The binder covers a stretch of β-strand on a KTSC domain-containing protein from Chloroflexota, together with the loop residues at either end and a neighbouring patch of surface. Polar and hydrophobic side chains alternate along this strand, and its backbone is available for hydrogen bonding.

Target sequence: MDDISTHTLAESDSYAIWTTVEDDGETIYHFELGSVTLHFFKEEWDELTGLIQAAANGGGSSKKRR

The starting design is an antibody Fv: VH: EVQLVESGGGLVQPGRSLRLSCTASGFTFSNAFMSWVRQAPGKGLEWVAEIENKANNYHTEYAESVKGRFTISRDDSKSIVYLQMNSLRTEDTALYYCTRNHISIFLGELLQTQQFDVWGKGTTVTVSS VL: DIQMTQSPSSVSASVGDRVTITCRASQSIDKKLNWYQQKPGKAPKLLIYAASYLQSGVPSRFSGSGSGTDFTLTISSLQPEDFASYFCQQADSYPATFGGGTKVEME

All structures and outcomes here are computed rather than measured, with each substitution judged from a predicted model of the interface. Residues are numbered sequentially along each chain, not by an antibody scheme.

At the start, CDR-H3 runs alongside the target strand. Heavy-chain Ile103 and Ile105 pair their backbones with target Ser35, Thr37 and His39, while heavy-chain His102 hydrogen-bonds to the beginning of that stretch. Light-chain Tyr49, Ser52 and Tyr53 cover the neighbouring patch, which includes target Ile4 and Trp18. This design is the first lead.

## Variant 1: heavy-chain 102 and 106

On this prediction, heavy-chain p.His102Thr with p.Phe106Ile would weaken binding. In the current lead, heavy-chain His102 hydrogen-bonds to target Gly34, Ser35 and Thr37, and heavy-chain Phe106 rests against target His39, Phe40 and Phe41. The variant cannot be placed reliably, so its contacts are unknown. Smaller, branched side chains may lack the reach of the two rings. Neither substitution is kept.

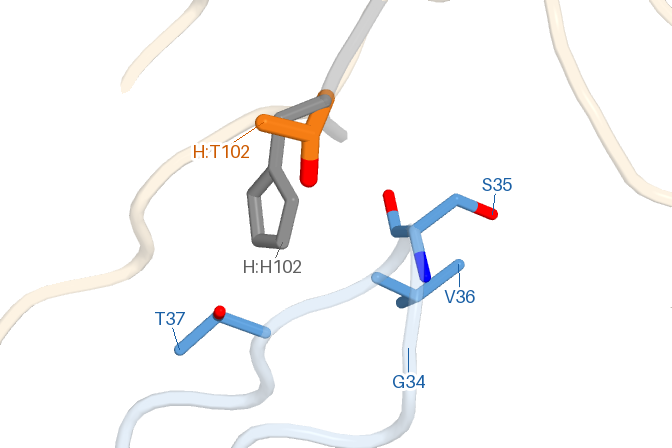
Heavy-chain p.His102Thr is laid onto the earlier design's pose, with the old side chain gray, the new one orange and target Gly34, Ser35, Val36 and Thr37 blue. Throughout, dashed lines are the polar contacts of just the one model drawn; the text goes by what most predictions agree on, which may be fewer bonds.

## Variant 2: heavy-chain 107 and light-chain 54

As a variant of the current lead, heavy-chain p.Leu107Ile with light-chain p.Leu54Val is predicted to be a stronger binder. Heavy-chain Leu107 lies against target Phe41 and Glu44, whereas the isoleucine meets target Phe40 and forms a backbone hydrogen bond with target His39. In CDR-L2, light-chain Val54 touches target Ile4, where the leucine has no stable partner.

The pose also shifts. Heavy-chain Glu109 takes up target Phe41, light-chain Tyr49 meets target His39, and light-chain Val58 pairs its backbone with target Ile4. Heavy-chain His102 loses its bond to target Gly34, and heavy-chain Phe106 leaves target Phe40 and Phe41. The added backbone pairing may explain the gain, though neither substitution can be credited alone. Both enter the current lead.

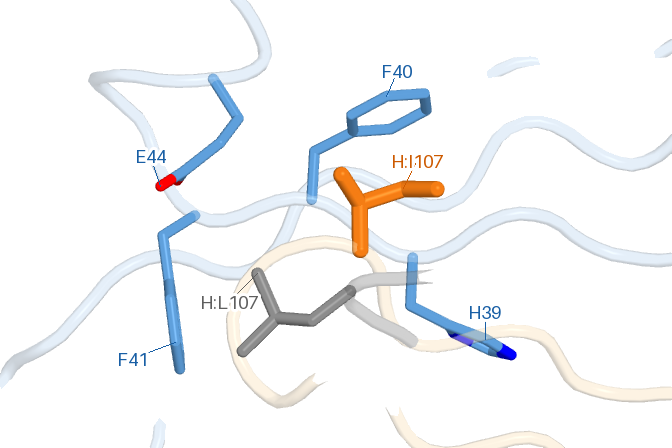
Heavy-chain p.Leu107Ile is shown with target His39, Phe40, Phe41 and Glu44.

## Variant 3: heavy-chain 105 and 106

The heavy-chain p.Ile105Asp and p.Phe106Tyr variant is expected to lose a great deal of affinity. In the current lead, heavy-chain Ile105 sits against target Leu38 within the paired strands, and heavy-chain Phe106 covers target His39. No dependable pose emerges for the variant. A carboxylate beside leucine is plausibly costly, although the added tyrosine hydroxyl could also contribute. The pair is dropped.

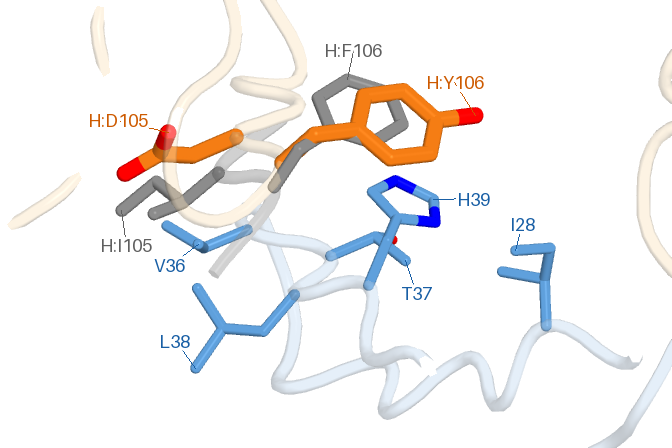
Heavy-chain p.Ile105Asp and p.Phe106Tyr are shown with target Ile28 and Val36 through His39.

## Variant 4: light-chain 49 and 56

With light-chain p.Tyr49Met and p.Ser56Gly, modelled target engagement is comparable to that of the current lead. The framework tyrosine leans on target His39, which the methionine only grazes. The CDR-L2 serine has no lasting contact, and the glycine just brushes target Ile4 and Thr6. Elsewhere, hydrogen bonds appear from heavy-chain Asn31 to target Ser35 and from light-chain Gly57 to target Ile4, and heavy-chain Ile105 reaches target Val36. These gains may offset the lost ring contact. The lead is unchanged.

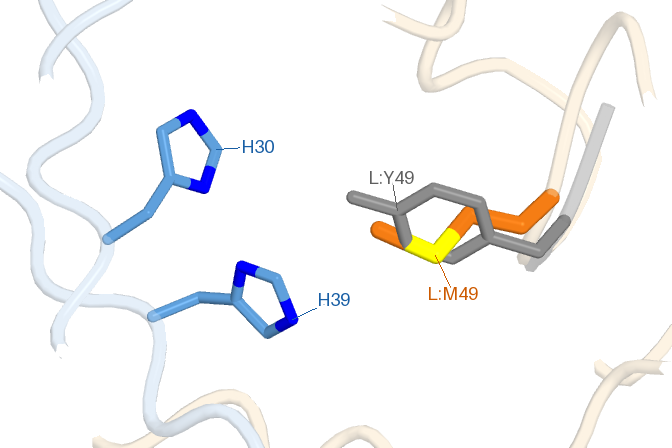
Light-chain p.Tyr49Met is shown with target His30 and His39.

## Variant 5: heavy-chain 107 and light-chain 52

On this prediction, heavy-chain p.Ile107Thr with light-chain p.Ser52His would make binding much weaker. Heavy-chain Ile107 pairs with the backbone of target His39 and contacts target Phe40, while light-chain Ser52 hardly reaches target Glu22. The variant's placement is too uncertain to read. Threonine keeps isoleucine's branching but may be too polar beside phenylalanine, or the larger histidine may crowd CDR-L2. Neither is carried forward.

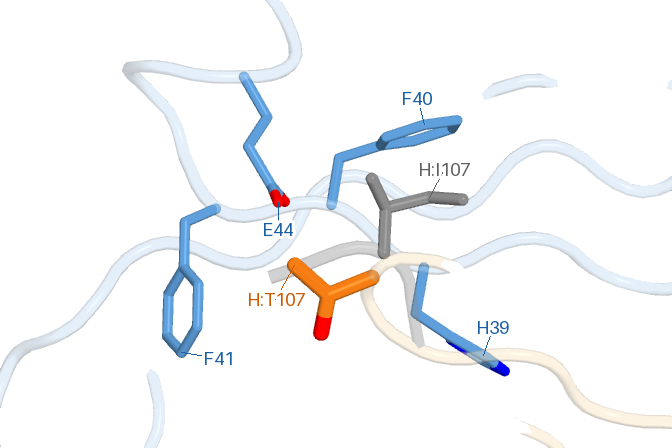
Heavy-chain p.Ile107Thr is shown with target His39, Phe40, Phe41 and Glu44.

## Variant 6: heavy-chain 104

As a variant of the current lead, heavy-chain p.Ser104Arg is computed to be a weaker binder. Both side chains hydrogen-bond to target His39, but with arginine the pose moves. Heavy-chain Glu109 leaves target Phe41, and light-chain Tyr49 leaves target His39. Light-chain Tyr53 gains target Ile4 and Trp18 and trades its packing against target Glu22 for a hydrogen bond. The long, charged side chain appears to fit only at a cost to the surrounding interface, and serine stays.

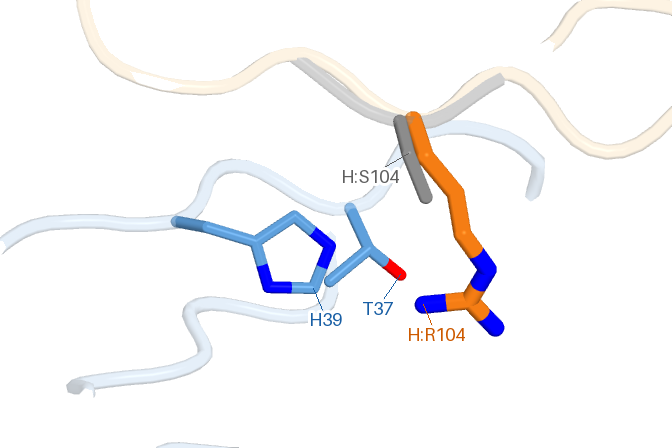
Heavy-chain p.Ser104Arg is shown with target Thr37 and His39.

## Variant 7: heavy-chain 105 and light-chain 53

The variant combining heavy-chain p.Ile105Leu and light-chain p.Tyr53Phe is predicted to lose affinity sharply. In the current lead, the isoleucine contacts target Leu38, and the tyrosine lies over target Glu22 and Ile28. Both substitutions look conservative, yet no trustworthy pose results. Leucine lacks the β-branching that favors a strand, and phenylalanine offers no hydroxyl near the glutamate. Either could matter, and both are discarded.

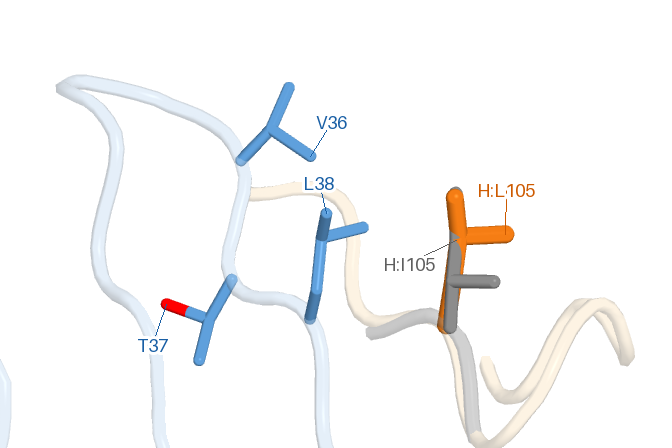
Heavy-chain p.Ile105Leu is shown with target Val36, Thr37 and Leu38.

## Variant 8: heavy-chain 103

Heavy-chain p.Ile103Lys reduces modelled target engagement relative to the current lead. Lysine preserves the backbone bonds to target Ser35 and Thr37 and the contact with target Val36. Only the contact between light-chain Tyr53 and target Glu22 disappears, so the contacts explain little. A flexible, charged side chain may be a poorer neighbour for valine. Isoleucine is retained.

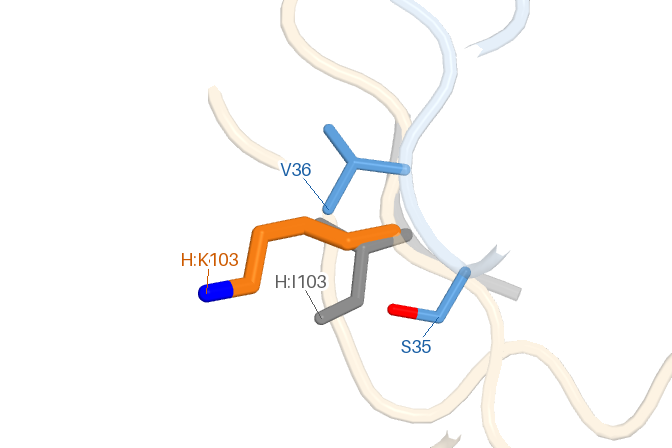
Heavy-chain p.Ile103Lys is shown with target Ser35 and Val36.

## Variant 9: heavy-chain 103 again

On this prediction, heavy-chain p.Ile103His would make binding far weaker. Whereas isoleucine pairs with the target strand beside Val36, the histidine variant has no reliable pose. Together with the lysine result, this suggests a preference for an aliphatic side chain, which lysine's methylenes can partly imitate and a polar ring cannot. The current lead stands.

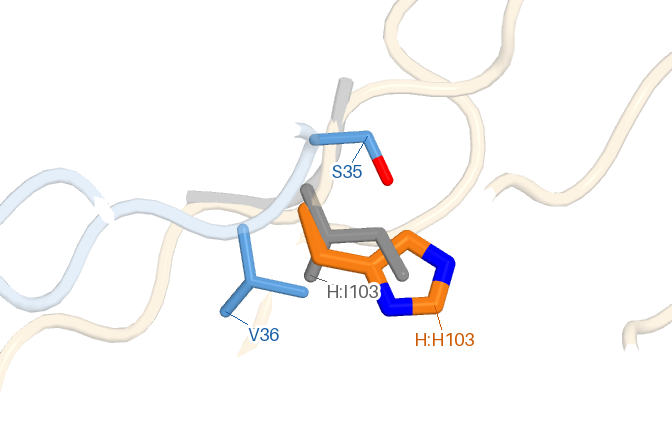
Heavy-chain p.Ile103His is shown with target Ser35 and Val36.

## Variant 10: heavy-chain 100

As a variant of the current lead, heavy-chain p.Arg100His is predicted to bind more strongly. Arginine, at the base of CDR-H3, simply rests against target Ser35. Histidine keeps that contact and adds a hydrogen bond, as its compact ring can either donate to or accept from a serine. This seems to outweigh the loss of the bond from heavy-chain His102 to the target Ser35 backbone and of the light-chain Tyr53 contact with target Glu22. The variant becomes the current lead.

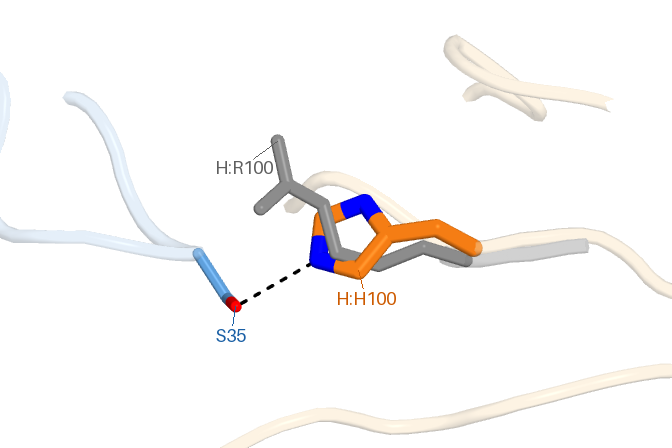
Heavy-chain p.Arg100His is shown with target Ser35.

## Variant 11: light-chain 30

The light-chain p.Asp30Ser variant is expected to keep about the affinity of the current lead. Neither residue holds a contact with the target from this CDR-L1 position, which probably explains why removing the charge matters little. The substitution is not adopted.

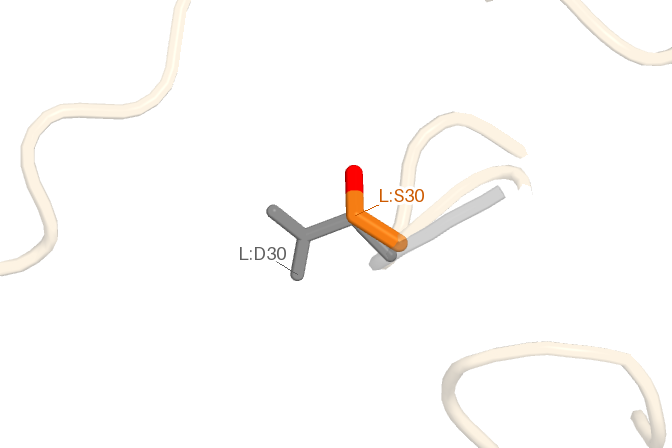
Light-chain p.Asp30Ser is shown, with no target residue close enough to draw.

## Variant 12: heavy-chain 52 and 115

Heavy-chain p.Glu52Lys with p.Gln115His improves computed target engagement. The first lies in CDR-H2 and the second in CDR-H3, and neither position touches the target consistently before or after. The contacts therefore do not explain the gain. A change in overall charge or loop support is possible, but the two effects cannot be separated. Both substitutions join the current lead.

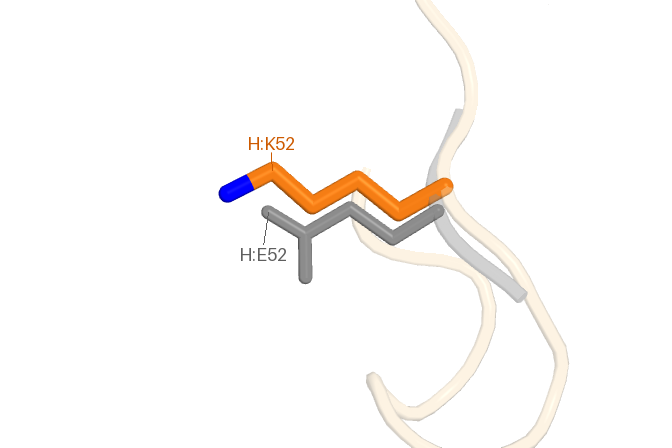
Heavy-chain p.Glu52Lys is shown, with no target residue close enough to draw.

## Variant 13: heavy-chain 104 and 106

On this prediction, heavy-chain p.Ser104Leu with p.Phe106Leu would greatly weaken binding. Heavy-chain Leu104 presses against target Thr37 and His39 but cannot make serine's hydrogen bond to the histidine. Heavy-chain Leu106 still contacts target His39, as light-chain Tyr53 now does too. Extra packing seems a poor exchange for the hydrogen bond, the aromatic ring, or both. The pair is set aside.

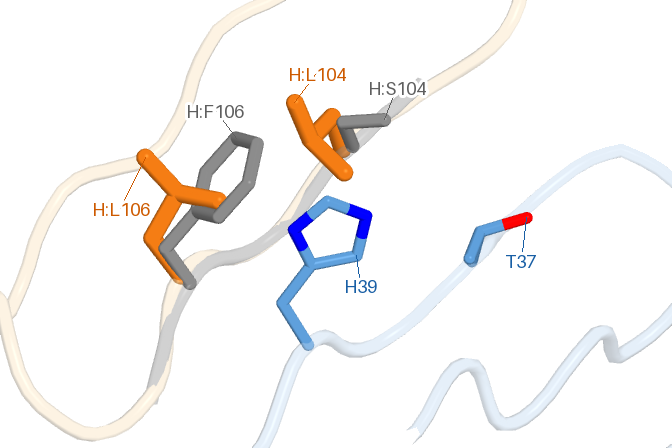
Heavy-chain p.Ser104Leu and p.Phe106Leu are shown with target Thr37 and His39.

## Variant 14: heavy-chain 102 and 105

As a variant of the current lead, heavy-chain p.His102Ile with p.Ile105Tyr is modelled as a far weaker binder. Heavy-chain Ile102 still touches target Ser35 but lacks histidine's hydrogen bonds to target Thr37 and its contact with target Val36. Heavy-chain Ile103 also loses that valine. Heavy-chain Tyr105 preserves the backbone pairing and the contacts with target Val36 and Leu38. The visible losses point toward the missing histidine, although tyrosine's bulk may share the blame. Neither substitution is kept.

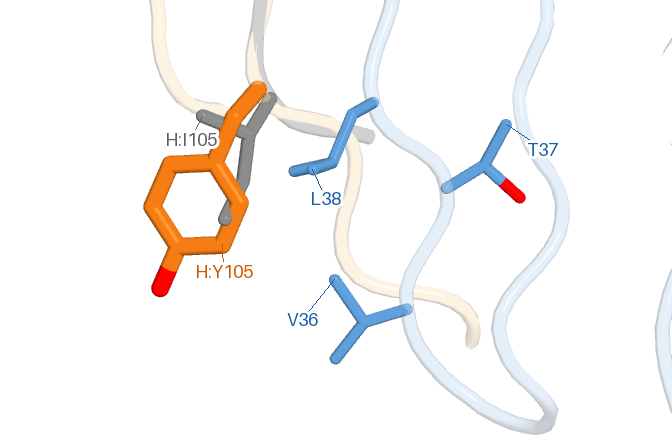
Heavy-chain p.Ile105Tyr is shown with target Val36, Thr37 and Leu38.

## Variant 15: heavy-chain 102 and 107

The heavy-chain p.His102Gln and p.Ile107Leu variant is predicted to suffer a large loss of affinity. Glutamine keeps a hydrogen bond to target Thr37 and adds one to the target Gly34 backbone, but loses the bond to the Thr37 backbone and the contact with target Val36. Leucine retains isoleucine's contacts with target His39 and Phe40. Farther away, light-chain Ser60 loses its hydrogen bonds to target Asp2. A looser hold on the strand and the target's N-terminus may be responsible, though neither substitution is isolated. The current lead remains.

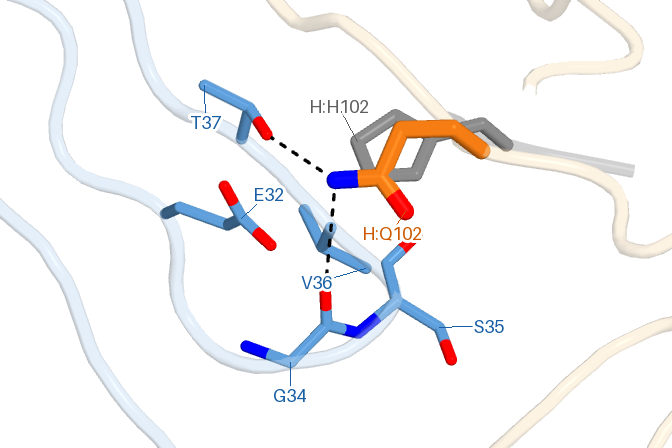
Heavy-chain p.His102Gln is shown with target Glu32 and Gly34 through Thr37.

## The resulting design

The best design is variant 12, which carries heavy-chain p.Glu52Lys, p.Arg100His, p.Leu107Ile and p.Gln115His with light-chain p.Leu54Val. Its interface is confidently modelled, and it is predicted to bind far better than the starting design.

Its sequence is: VH: EVQLVESGGGLVQPGRSLRLSCTASGFTFSNAFMSWVRQAPGKGLEWVAEIKNKANNYHTEYAESVKGRFTISRDDSKSIVYLQMNSLRTEDTALYYCTHNHISIFIGELLQTQHFDVWGKGTTVTVSS VL: DIQMTQSPSSVSASVGDRVTITCRASQSIDKKLNWYQQKPGKAPKLLIYAASYVQSGVPSRFSGSGSGTDFTLTISSLQPEDFASYFCQQADSYPATFGGGTKVEME

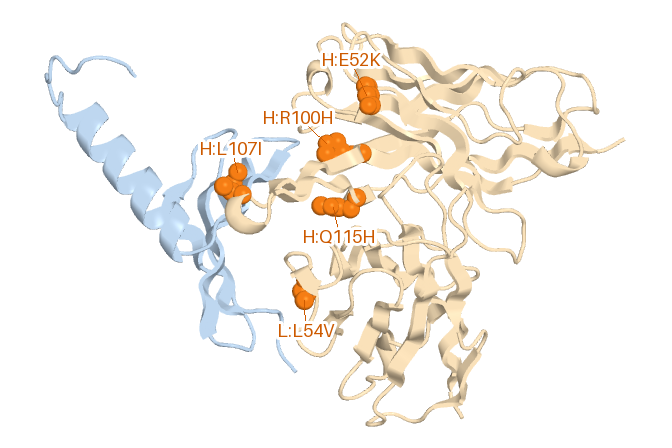
The whole final complex is shown with the target pale blue, the binder pale orange and the side chains that differ from the start as orange spheres.

The predictions favor a CDR-H3 that pairs with the target backbone from Ser35 to His39. Isoleucines at heavy-chain 103, 105 and 107 carry that pairing and meet target Val36, Leu38 and Phe40. Around them, the favored residues are hydrogen-bonding histidines at heavy-chain 100 and 102 for target Ser35 and Thr37, and a small polar serine at heavy-chain 104 and a phenylalanine at heavy-chain 106 for target His39. Light-chain Val54 adds a hydrophobic contact with target Ile4, while light-chain Val58 and Ser60 pair with the backbone of the target's N-terminus.

The evidence is clearest at heavy-chain 100, 103 and 104, where substitutions are tested alone. Light-chain 30, 49 and 56 tolerate the changes tried, and heavy-chain Lys52 and His115 are favored as a pair for reasons the contacts do not reveal. The predictions argue against charged or polar replacements for the three isoleucines, bulk at heavy-chain 104, and giving up heavy-chain His102. Even apparently conservative substitutions along this strand deserve caution.